# Antibody variants against a KfrA domain protein

The target was the KfrA N-terminal DNA-binding domain-containing protein from Shewanella.

Target (residues unprefixed): MSPLEQVLVAARKLSLAGKPPSLALIKASLGNSLPMPILVQGLQRFKAMSADEQAAIVVTSTAPAASVPTDDTTPTLAQLTEQVARLTANQEILIERISDLEAKLNGKDAH

Starting antibody Fv (heavy chain H:, light chain L:, each numbered sequentially): VH: QITLKESGPTLVKPTQTLTLTCTFSGFSLSDEQVYISWIRQPPGKALEWLALINWYPGTENNPSLKSRLTVTKDTSKNQVVLTMTNMDPVDTATYYCARLGLSQEADYWGQGTLVTVSS VL: DIQMTQSPSSLSTSVGDRVTITCRASQGVSKFVAWYQQKPGKAPKLLIYEASKLQSGVASRFSGSGSGTDFTFTISSLQPEDVATYFCQQQAWPPPTFGQGTKLEIK

Modelled complex:
């Protein structure tokens, strides 16, 4: 996957999570793997896309086992178990973030 | 027609907080292609990058100064504000704001403002 | 931080001469290097970006090359108005960092 495509995928994931893709969030997603100009150019490209073009971006890492080539013909029980664990962990993270956001929207005195 | 201009105090005492305003015209910070950076230059020394900001929340600050720097924006006034706490004589420099291109090159600069930190 | 080591620190040469200034990054920065000209009392002016791309409105006697860690800035034929200090900058990896500059004079 090209450096630019990596940025587009990261921006699409953030958009699907309800977060406006920002430079800080893209950096948090990709770490120190890509030069700053590439992040900026990818983010600019993503924002210039129409909603249909953005939806056409293939987000393979949101379904890691679905996009992983099988070593034979079918995934093993261990591979499926790991996939379920990853999806469950991601779900728990998203639920916690939704709860935090809801608390901020409802209360000025949230802790 | 793109212009930037730095404004604020030129003399600050040690330990005080510096507040500088960058006022720009000919572009909008709400433009998704636009970043603004703060850069300083001590007299006779190399340029030092301080921070950058764009439309979205959050800034990127120089790690060596991170706890001292706050950058805020007012897109309706075409302004970006740098706040730098606990000023010291070594912070004496000309302070610039600049617009960044897509490769992070500073293609438009303000004229700069010399800030002297002295008792 | 990525250190940008610029050479020479100063240079005195004649009008019409070819000028070469080098910049070395302490680690790879791809092509993400810019070159600036700064005259006394003025803000820097962008000349070259992405190692070799000439900024709009900049004279064609200015050029740049390099990738990775080694970068070169060239004035093909020095003009009197080119007396200035020249800086390289990497912008690949935060914080962006500048060279110490090369003071160019005419003898």
């Amino acid at each position: 996957m090209s450096p630019l495509e990596q940025v587009l995928v990261a921006a699409r994931k953030l958009s699907l999570a309800g977060k406006p893709p920002s430079l800080a969030l893209i950096k948090a997603s990709l770490g120190n793997s890509l030069p700053m100009p590439i992040l900026v150019q990818g983010l600019q490209r993503f924002k210039a896309m129409s909603a249909d073009e953005q939806a056409a971006i293939v987000v393979t890492s949101t379904a890691p086992a679905a996009s992983v080539p099988t070593d034979d013909t079918t995934p093993t029980l261990a591979q499926l178990t790991e996939q379920v664990a990853r999806l469950t962990a991601n779900q728990e993270i998203l639920i916690e973030r939704i709860s935090d956001l809801e608390a901020k929207l409802n209360g000025k005195d949230a802790h | 027609q793109i212009t930037l201009k730095e404004s604020g105090p030129t003399l600050v005492k040690p330990t005080q907080t510096l507040t500088l305003t960058c006022t720009f015209s000919g572009f909008s910070l709400s433009d998704e292609q636009v970043y603004i950076s703060w850069i300083r230059q001590p007299p006779g020394k190399a340029l030092e990058w301080l921070a950058l900001i764009n439309w979205y929340p959050g800034t990127e600050n120089n790690p060596s100064l991170k706890s001292r720097l706050t950058v805020t924006k007012d897109t309706s006034k075409n302004q970006v504000v740098l706040t730098m706490t606990n000023m010291d004589p070594v912070d004496t420099a000309t302070y610039y704001c600049a617009r960044l291109g897509l490769s992070q090159e500073a293609d438009y600069w303000g004229q700069g403002t010399l800030v002297t930190v002295s008792s | 931080d990525i250190q940008m080591t610029q050479s020479p620190s100063s240079l005195s040469t004649s009008v019409g001469d070819r000028v070469t200034i080098t910049c070395r990054a302490s680690q790879g920065v791809s092509k993400f290097v810019a070159w600036y000209q700064q005259k006394p009392g003025k803000a820097p002016k962008l000349l070259i970006y992405e190692a070799s791309k000439l900024q709009s409105g900049v004279a064609s006697r200015f050029s740049g090359s390099g990738s990775g860690t080694d970068f070169t800035f060239t004035i093909s034929s020095l003009q009197p108005e080119d007396v200035a200090t020249y800086f390289c900058q990497q912008q690949a990896w935060p914080p962006p960092t500048f060279g110490q500059g090369t003071k160019l004079e005419i003898k």

All structures and outcomes here were computed predictions, untested by experiment.

## Trial 1

H:E60Y in CDR-H2 was paired with L:W93I in CDR-L3. H:E60 had formed a salt bridge with K27, and L:W93 had rested on loop residues S33, L34 and P35. Predicted affinity sank far below that of the starting design, which remained the template. No reliable binding pose emerged. Losing the charge pair, the broad ring or both may have been responsible.

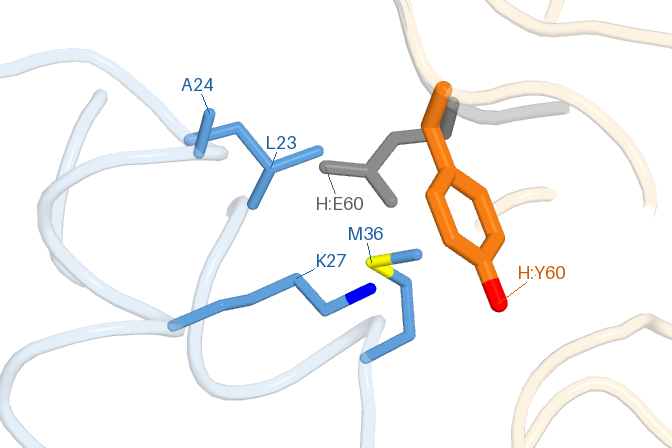
H:E60Y overlaid on the template's pose near L23, A24, K27 and M36, with the old side chain gray, the new one orange and target residues blue. Here and below, any dashes link polar atoms that lie close in one sampled model; the description keeps to bonds found in a majority of the models.

## Trial 2

H:Q33F replaced a CDR-H1 glutamine that lay against Q44. The predicted effect on binding was neutral, and the template stood. The ring reached L43, Q44 and K47, and H:E32 gained a salt bridge with K47, but wider coverage of this helix brought no evident benefit.

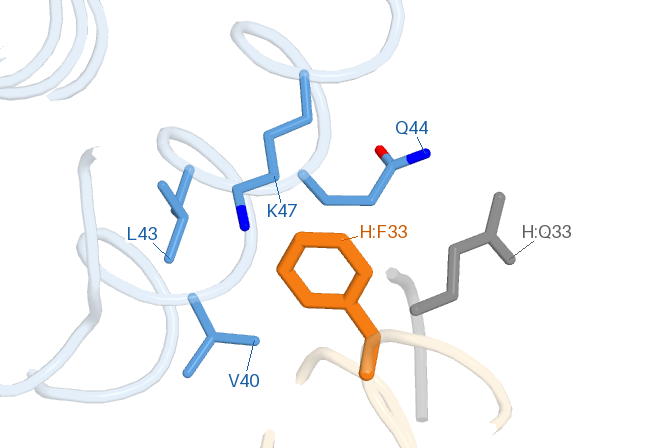
H:Q33F beside V40, L43, Q44 and K47.

## Trial 3

H:Y56E in CDR-H2 came with L:P96F in CDR-L3. H:Y56 had touched P21 and S22 and hydrogen-bonded to K47, whereas L:P96 had no consistent partner. Predicted affinity was greatly raised, and this variant became the template.

H:E56 lay against S22 and L23 and hydrogen-bonded to the backbone of L23 and A24, while L:F96 met M36. Elsewhere, H:E32 formed a salt bridge with K47 and L:W93 reached N32. A carboxylate plausibly suited the exposed backbone amides at the start of a helix, and an aromatic ring suited methionine, but the trial did not separate their contributions.

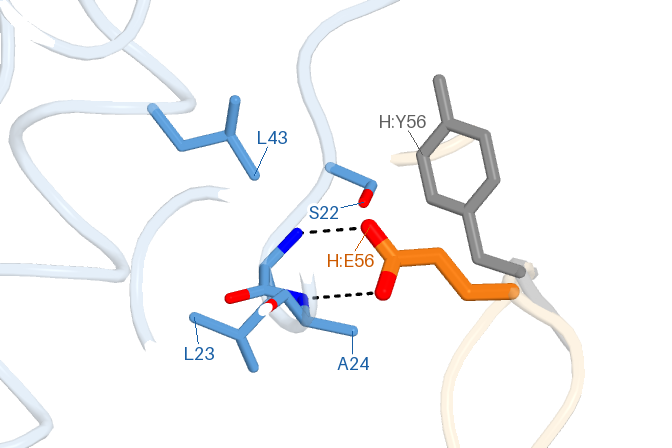
H:Y56E near S22, L23, A24 and L43, with the old binder overlaid on the new pose.

## Trial 4

L:P94I altered a CDR-L3 proline that touched M36. It neither helped nor hurt predicted binding and was not kept. Isoleucine met the same methionine, so either nonpolar side chain apparently sufficed.

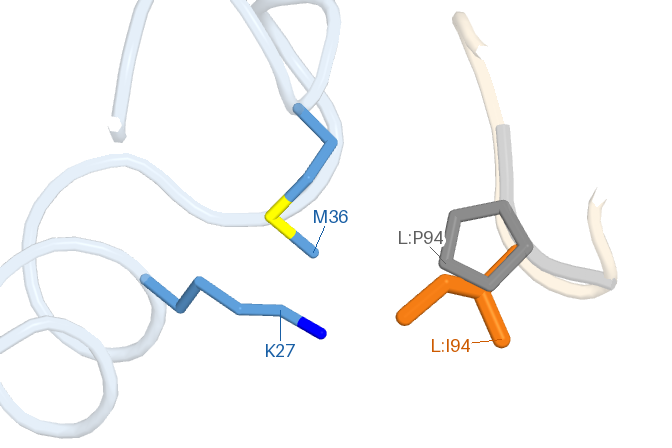
L:P94I with K27 and M36.

## Trial 5

H:N54Q lengthened a CDR-H2 side chain that had only grazed L23. Predicted affinity was retained, and the template was unchanged. In a shifted pose, H:Q54 settled against L23 while H:E56 ceased to pack there, so one contact may simply have replaced another.

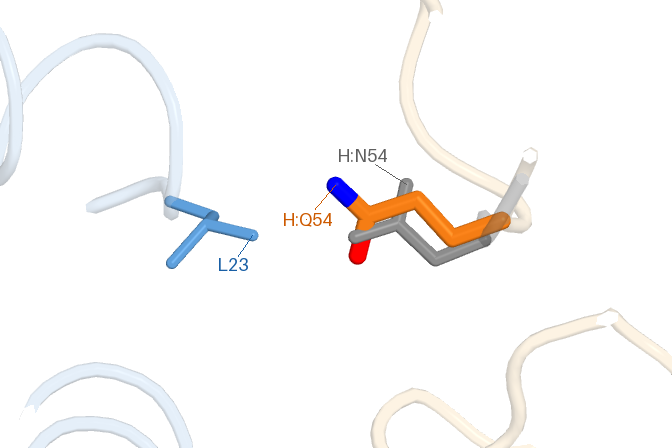
H:N54Q next to L23.

## Trial 6

H:E32D and H:Q33G trimmed CDR-H1. H:E32 had made a salt bridge with K47 and a backbone hydrogen bond to Q44, which H:Q33 also touched. Computed affinity stayed level with the template, and neither mutation was adopted. The pose moved and both new residues merely brushed the helix, suggesting that the original contacts were dispensable.

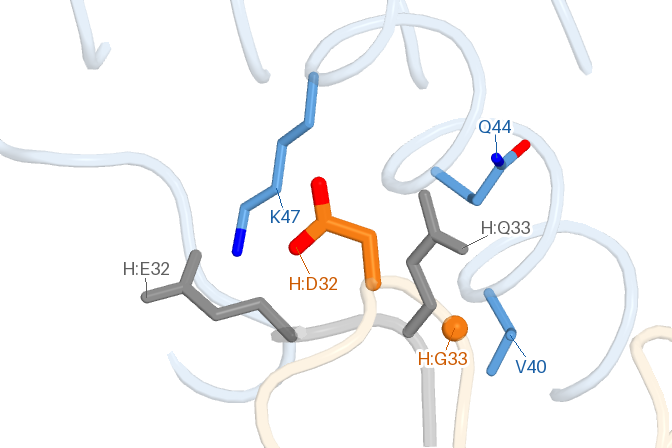
H:E32D and H:Q33G near V40, Q44 and K47, with the old binder overlaid on the new pose.

## Trial 7

H:Q104L changed a CDR-H3 residue lying against M36 and P37. The prediction for binding was favorable, and the mutation joined the template. With a shift in pose, leucine kept both contacts and added V40. This nonpolar stretch of helix probably suited a hydrocarbon better than an amide, which is costly to bury without hydrogen-bond partners.

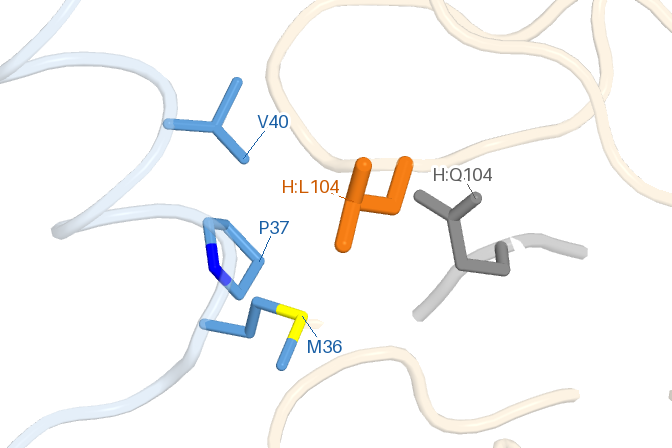
H:Q104L with M36, P37 and V40.

## Trial 8

H:S103Y in CDR-H3 accompanied L:Q91F in CDR-L3. H:S103 had hydrogen-bonded to Q41, and L:Q91 had skimmed M36 and P37. Relative to the template, predicted affinity was lowered, and the pair was dropped. H:Y103 leaned on Q41 and L:F91 on P37, but Q41 lost its hydrogen bonds to both the serine and the H:L102 backbone. Either ring may have crowded this polar arrangement.

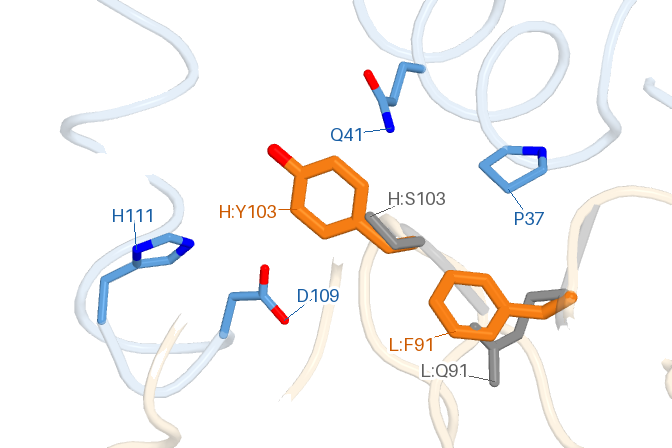
H:S103Y and L:Q91F near P37 and Q41, with the old binder overlaid on the new pose.

## Trial 9

H:Y35F removed the hydroxyl from a CDR-H1 ring that contacted V40. Modelled binding was neither helped nor hurt, so tyrosine stayed. H:F35 touched L23 and V40, and H:L52 reached M36, but H:L104 lost V40 and L:P94 lost M36. The hydroxyl seemed unnecessary, and the packing changes may have canceled out.

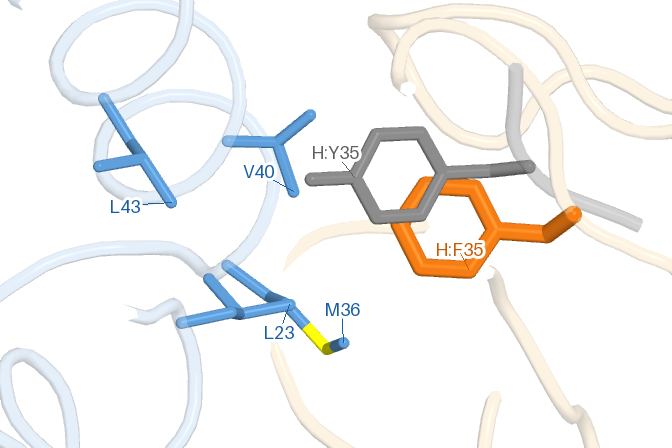
H:Y35F among L23, M36, V40 and L43.

## Trial 10

H:S103H replaced the serine bonded to Q41, with no accompanying mutation. Predicted affinity was diminished, and the template stood. Histidine still hydrogen-bonded to Q41, but the pose shifted. The bond alone was apparently insufficient, and small size may also have mattered.

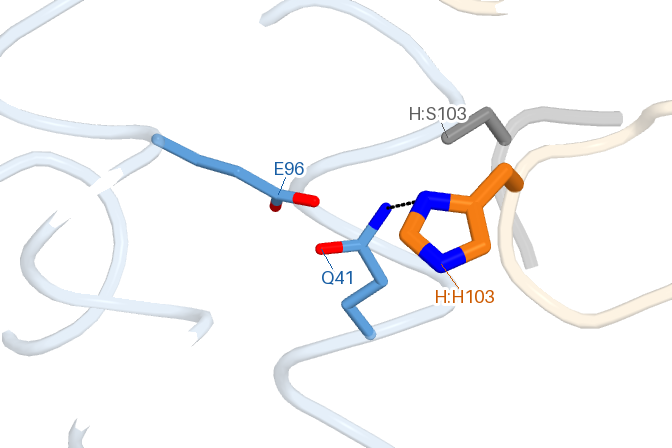
H:S103H near Q41 and E96, with the old binder overlaid on the new pose.

## Trial 11

L:W93F shrank the ring that spanned the target loop from N32 to P35. Expected affinity stayed level with the template, which kept tryptophan. Phenylalanine gave up N32 and S33 but held L34 and P35, and L:A92 gained contact with P35. The loop's nonpolar half was probably the part worth covering.

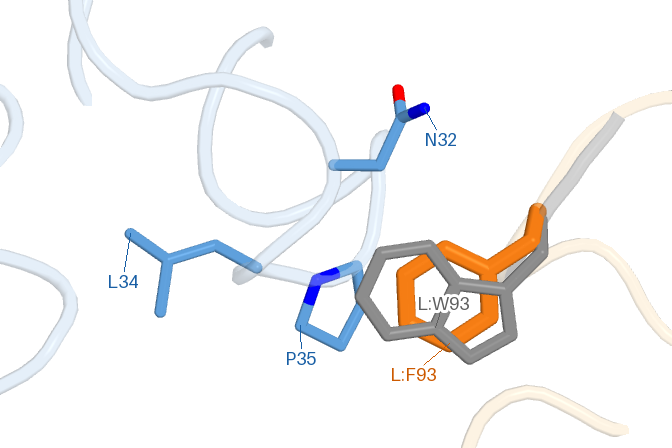
L:W93F near N32, L34 and P35, with the old binder overlaid on the new pose.

## Trial 12

L:F32V in CDR-L1 was combined with L:F96L in CDR-L3. L:F32 had covered P35, P37 and I38, and L:F96 had touched M36. The prediction was strongly unfavorable, and both phenylalanines stayed. Valine reached only P37, leucine made no lasting contact, and H:E32 lost its salt bridge with K47. The smaller side chains probably left the hydrophobic patch poorly covered, although neither was tested alone.

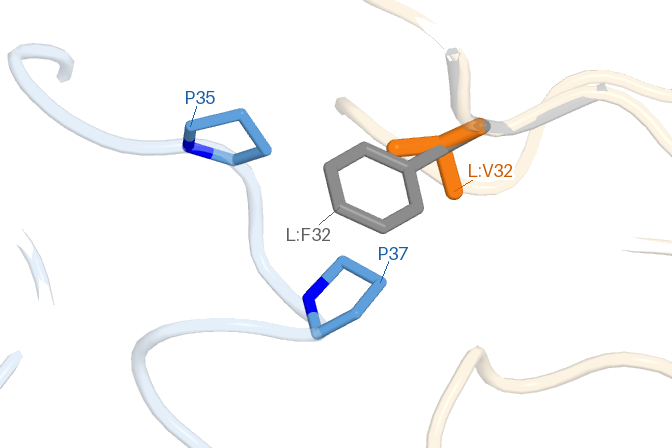
L:F32V near P35 and P37, with the old binder overlaid on the new pose.

## Trial 13

H:E56R reversed the charge of the residue that sat against S22 and L23 and bonded to the L23 backbone. Predicted affinity was sharply lowered, so glutamate remained. The pose changed, and arginine lay against S33 instead. Its positive side chain could not accept a hydrogen bond from a backbone amide, which likely cost the binder an anchor.

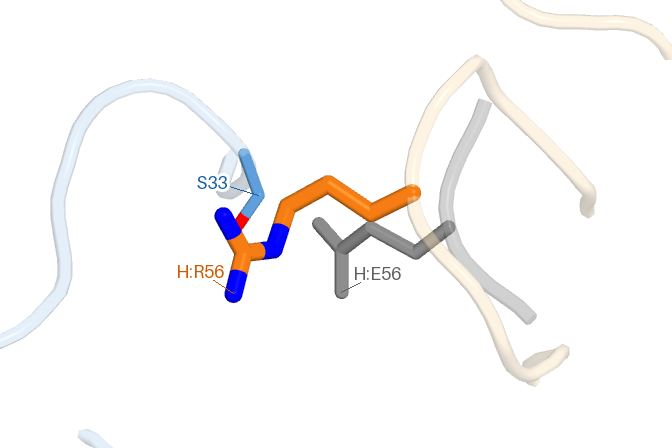
H:E56R with S33, with the old binder overlaid on the new pose.

## Trial 14

H:Q33Y and H:S103F replaced residues that hydrogen-bonded to Q44 and Q41, respectively. Together they severely hurt predicted binding and were discarded. In a shifted pose, H:Y33 touched Q44 and K47 and H:F103 touched Q41, but both bonds vanished, as did the H:E32 salt bridge and the contact of H:L104 with V40. Earlier trials made bulk at H:103 the likelier cause, though this pair could not establish it.

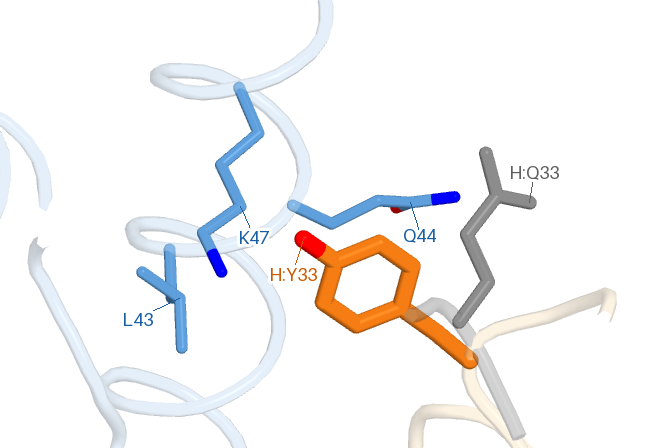
H:Q33Y beside L43, Q44 and K47.

## Trial 15

L:W93L put an aliphatic side chain in place of the ring covering N32 through P35. Computed affinity was diminished versus the template, which was kept. Leucine touched only N32. Since phenylalanine had preserved both the contacts with L34 and P35 and the predicted affinity, an aromatic face seemed important here.

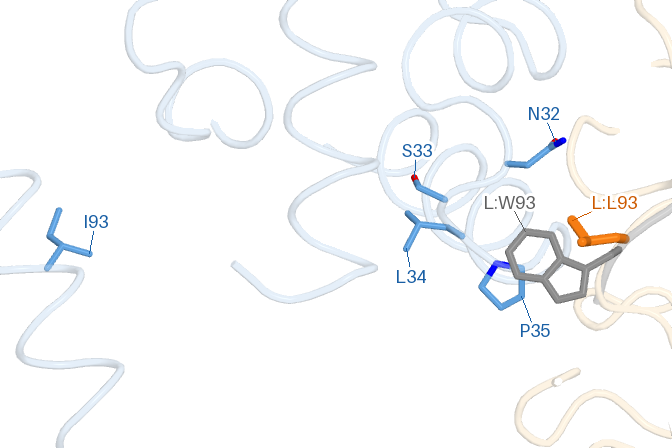
L:W93L along N32, S33, L34 and P35.

## Trial 16

H:S103L exchanged the serine bonded to Q41 for a branched, nonpolar residue. Predicted affinity fell below the template, and serine stayed. The pose moved, leaving leucine in only glancing contact with P37 and Q41. Like the other replacements here, it was probably too large.

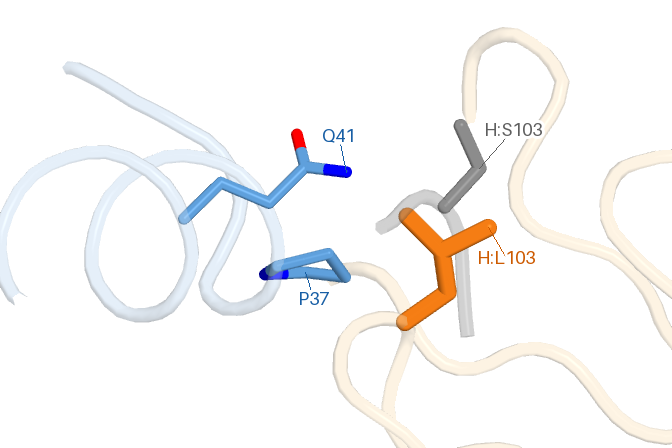
H:S103L near P37 and Q41.

## What the predictions favor

The best design was the template from trial 7, carrying H:Y56E, H:Q104L and L:P96F. It had a confidently modelled interface and was predicted to bind far better than the start.

Final design: VH: QITLKESGPTLVKPTQTLTLTCTFSGFSLSDEQVYISWIRQPPGKALEWLALINWEPGTENNPSLKSRLTVTKDTSKNQVVLTMTNMDPVDTATYYCARLGLSLEADYWGQGTLVTVSS VL: DIQMTQSPSSLSTSVGDRVTITCRASQGVSKFVAWYQQKPGKAPKLLIYEASKLQSGVASRFSGSGSGTDFTFTISSLQPEDVATYFCQQQAWPPFTFGQGTKLEIK

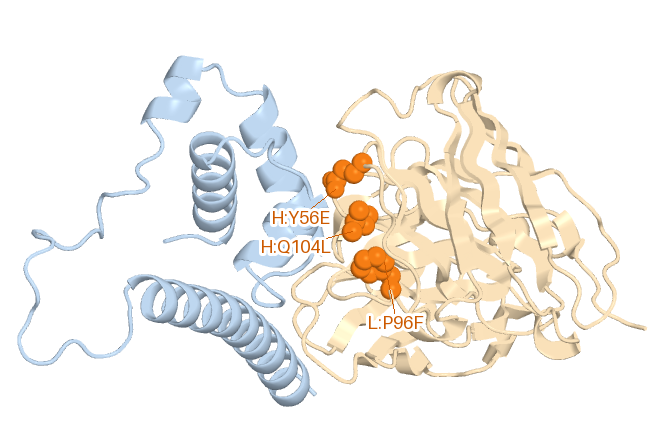
The final complex, with the target pale blue, the binder pale orange and side chains differing from the start as orange spheres.

The predictions favor nonpolar coverage of the target from L34 to V40: leucine at H:104, tryptophan or phenylalanine at L:93, and phenylalanines at L:32 and L:96, although those two were changed only in pairs of mutations. Around this patch, they favor glutamate at H:56 to meet the L23 backbone and a small hydrogen-bonding serine at H:103 to meet Q41. The salt bridge from H:E60 to K27 may also matter, but was never tested alone. H:32, H:33, H:35, H:54 and L:94 each tolerated a substitution without predicted gain.

The changes to avoid, by these predictions, are positive charge at H:56, bulk at H:103, and smaller aliphatic residues in place of the light chain's contacting rings.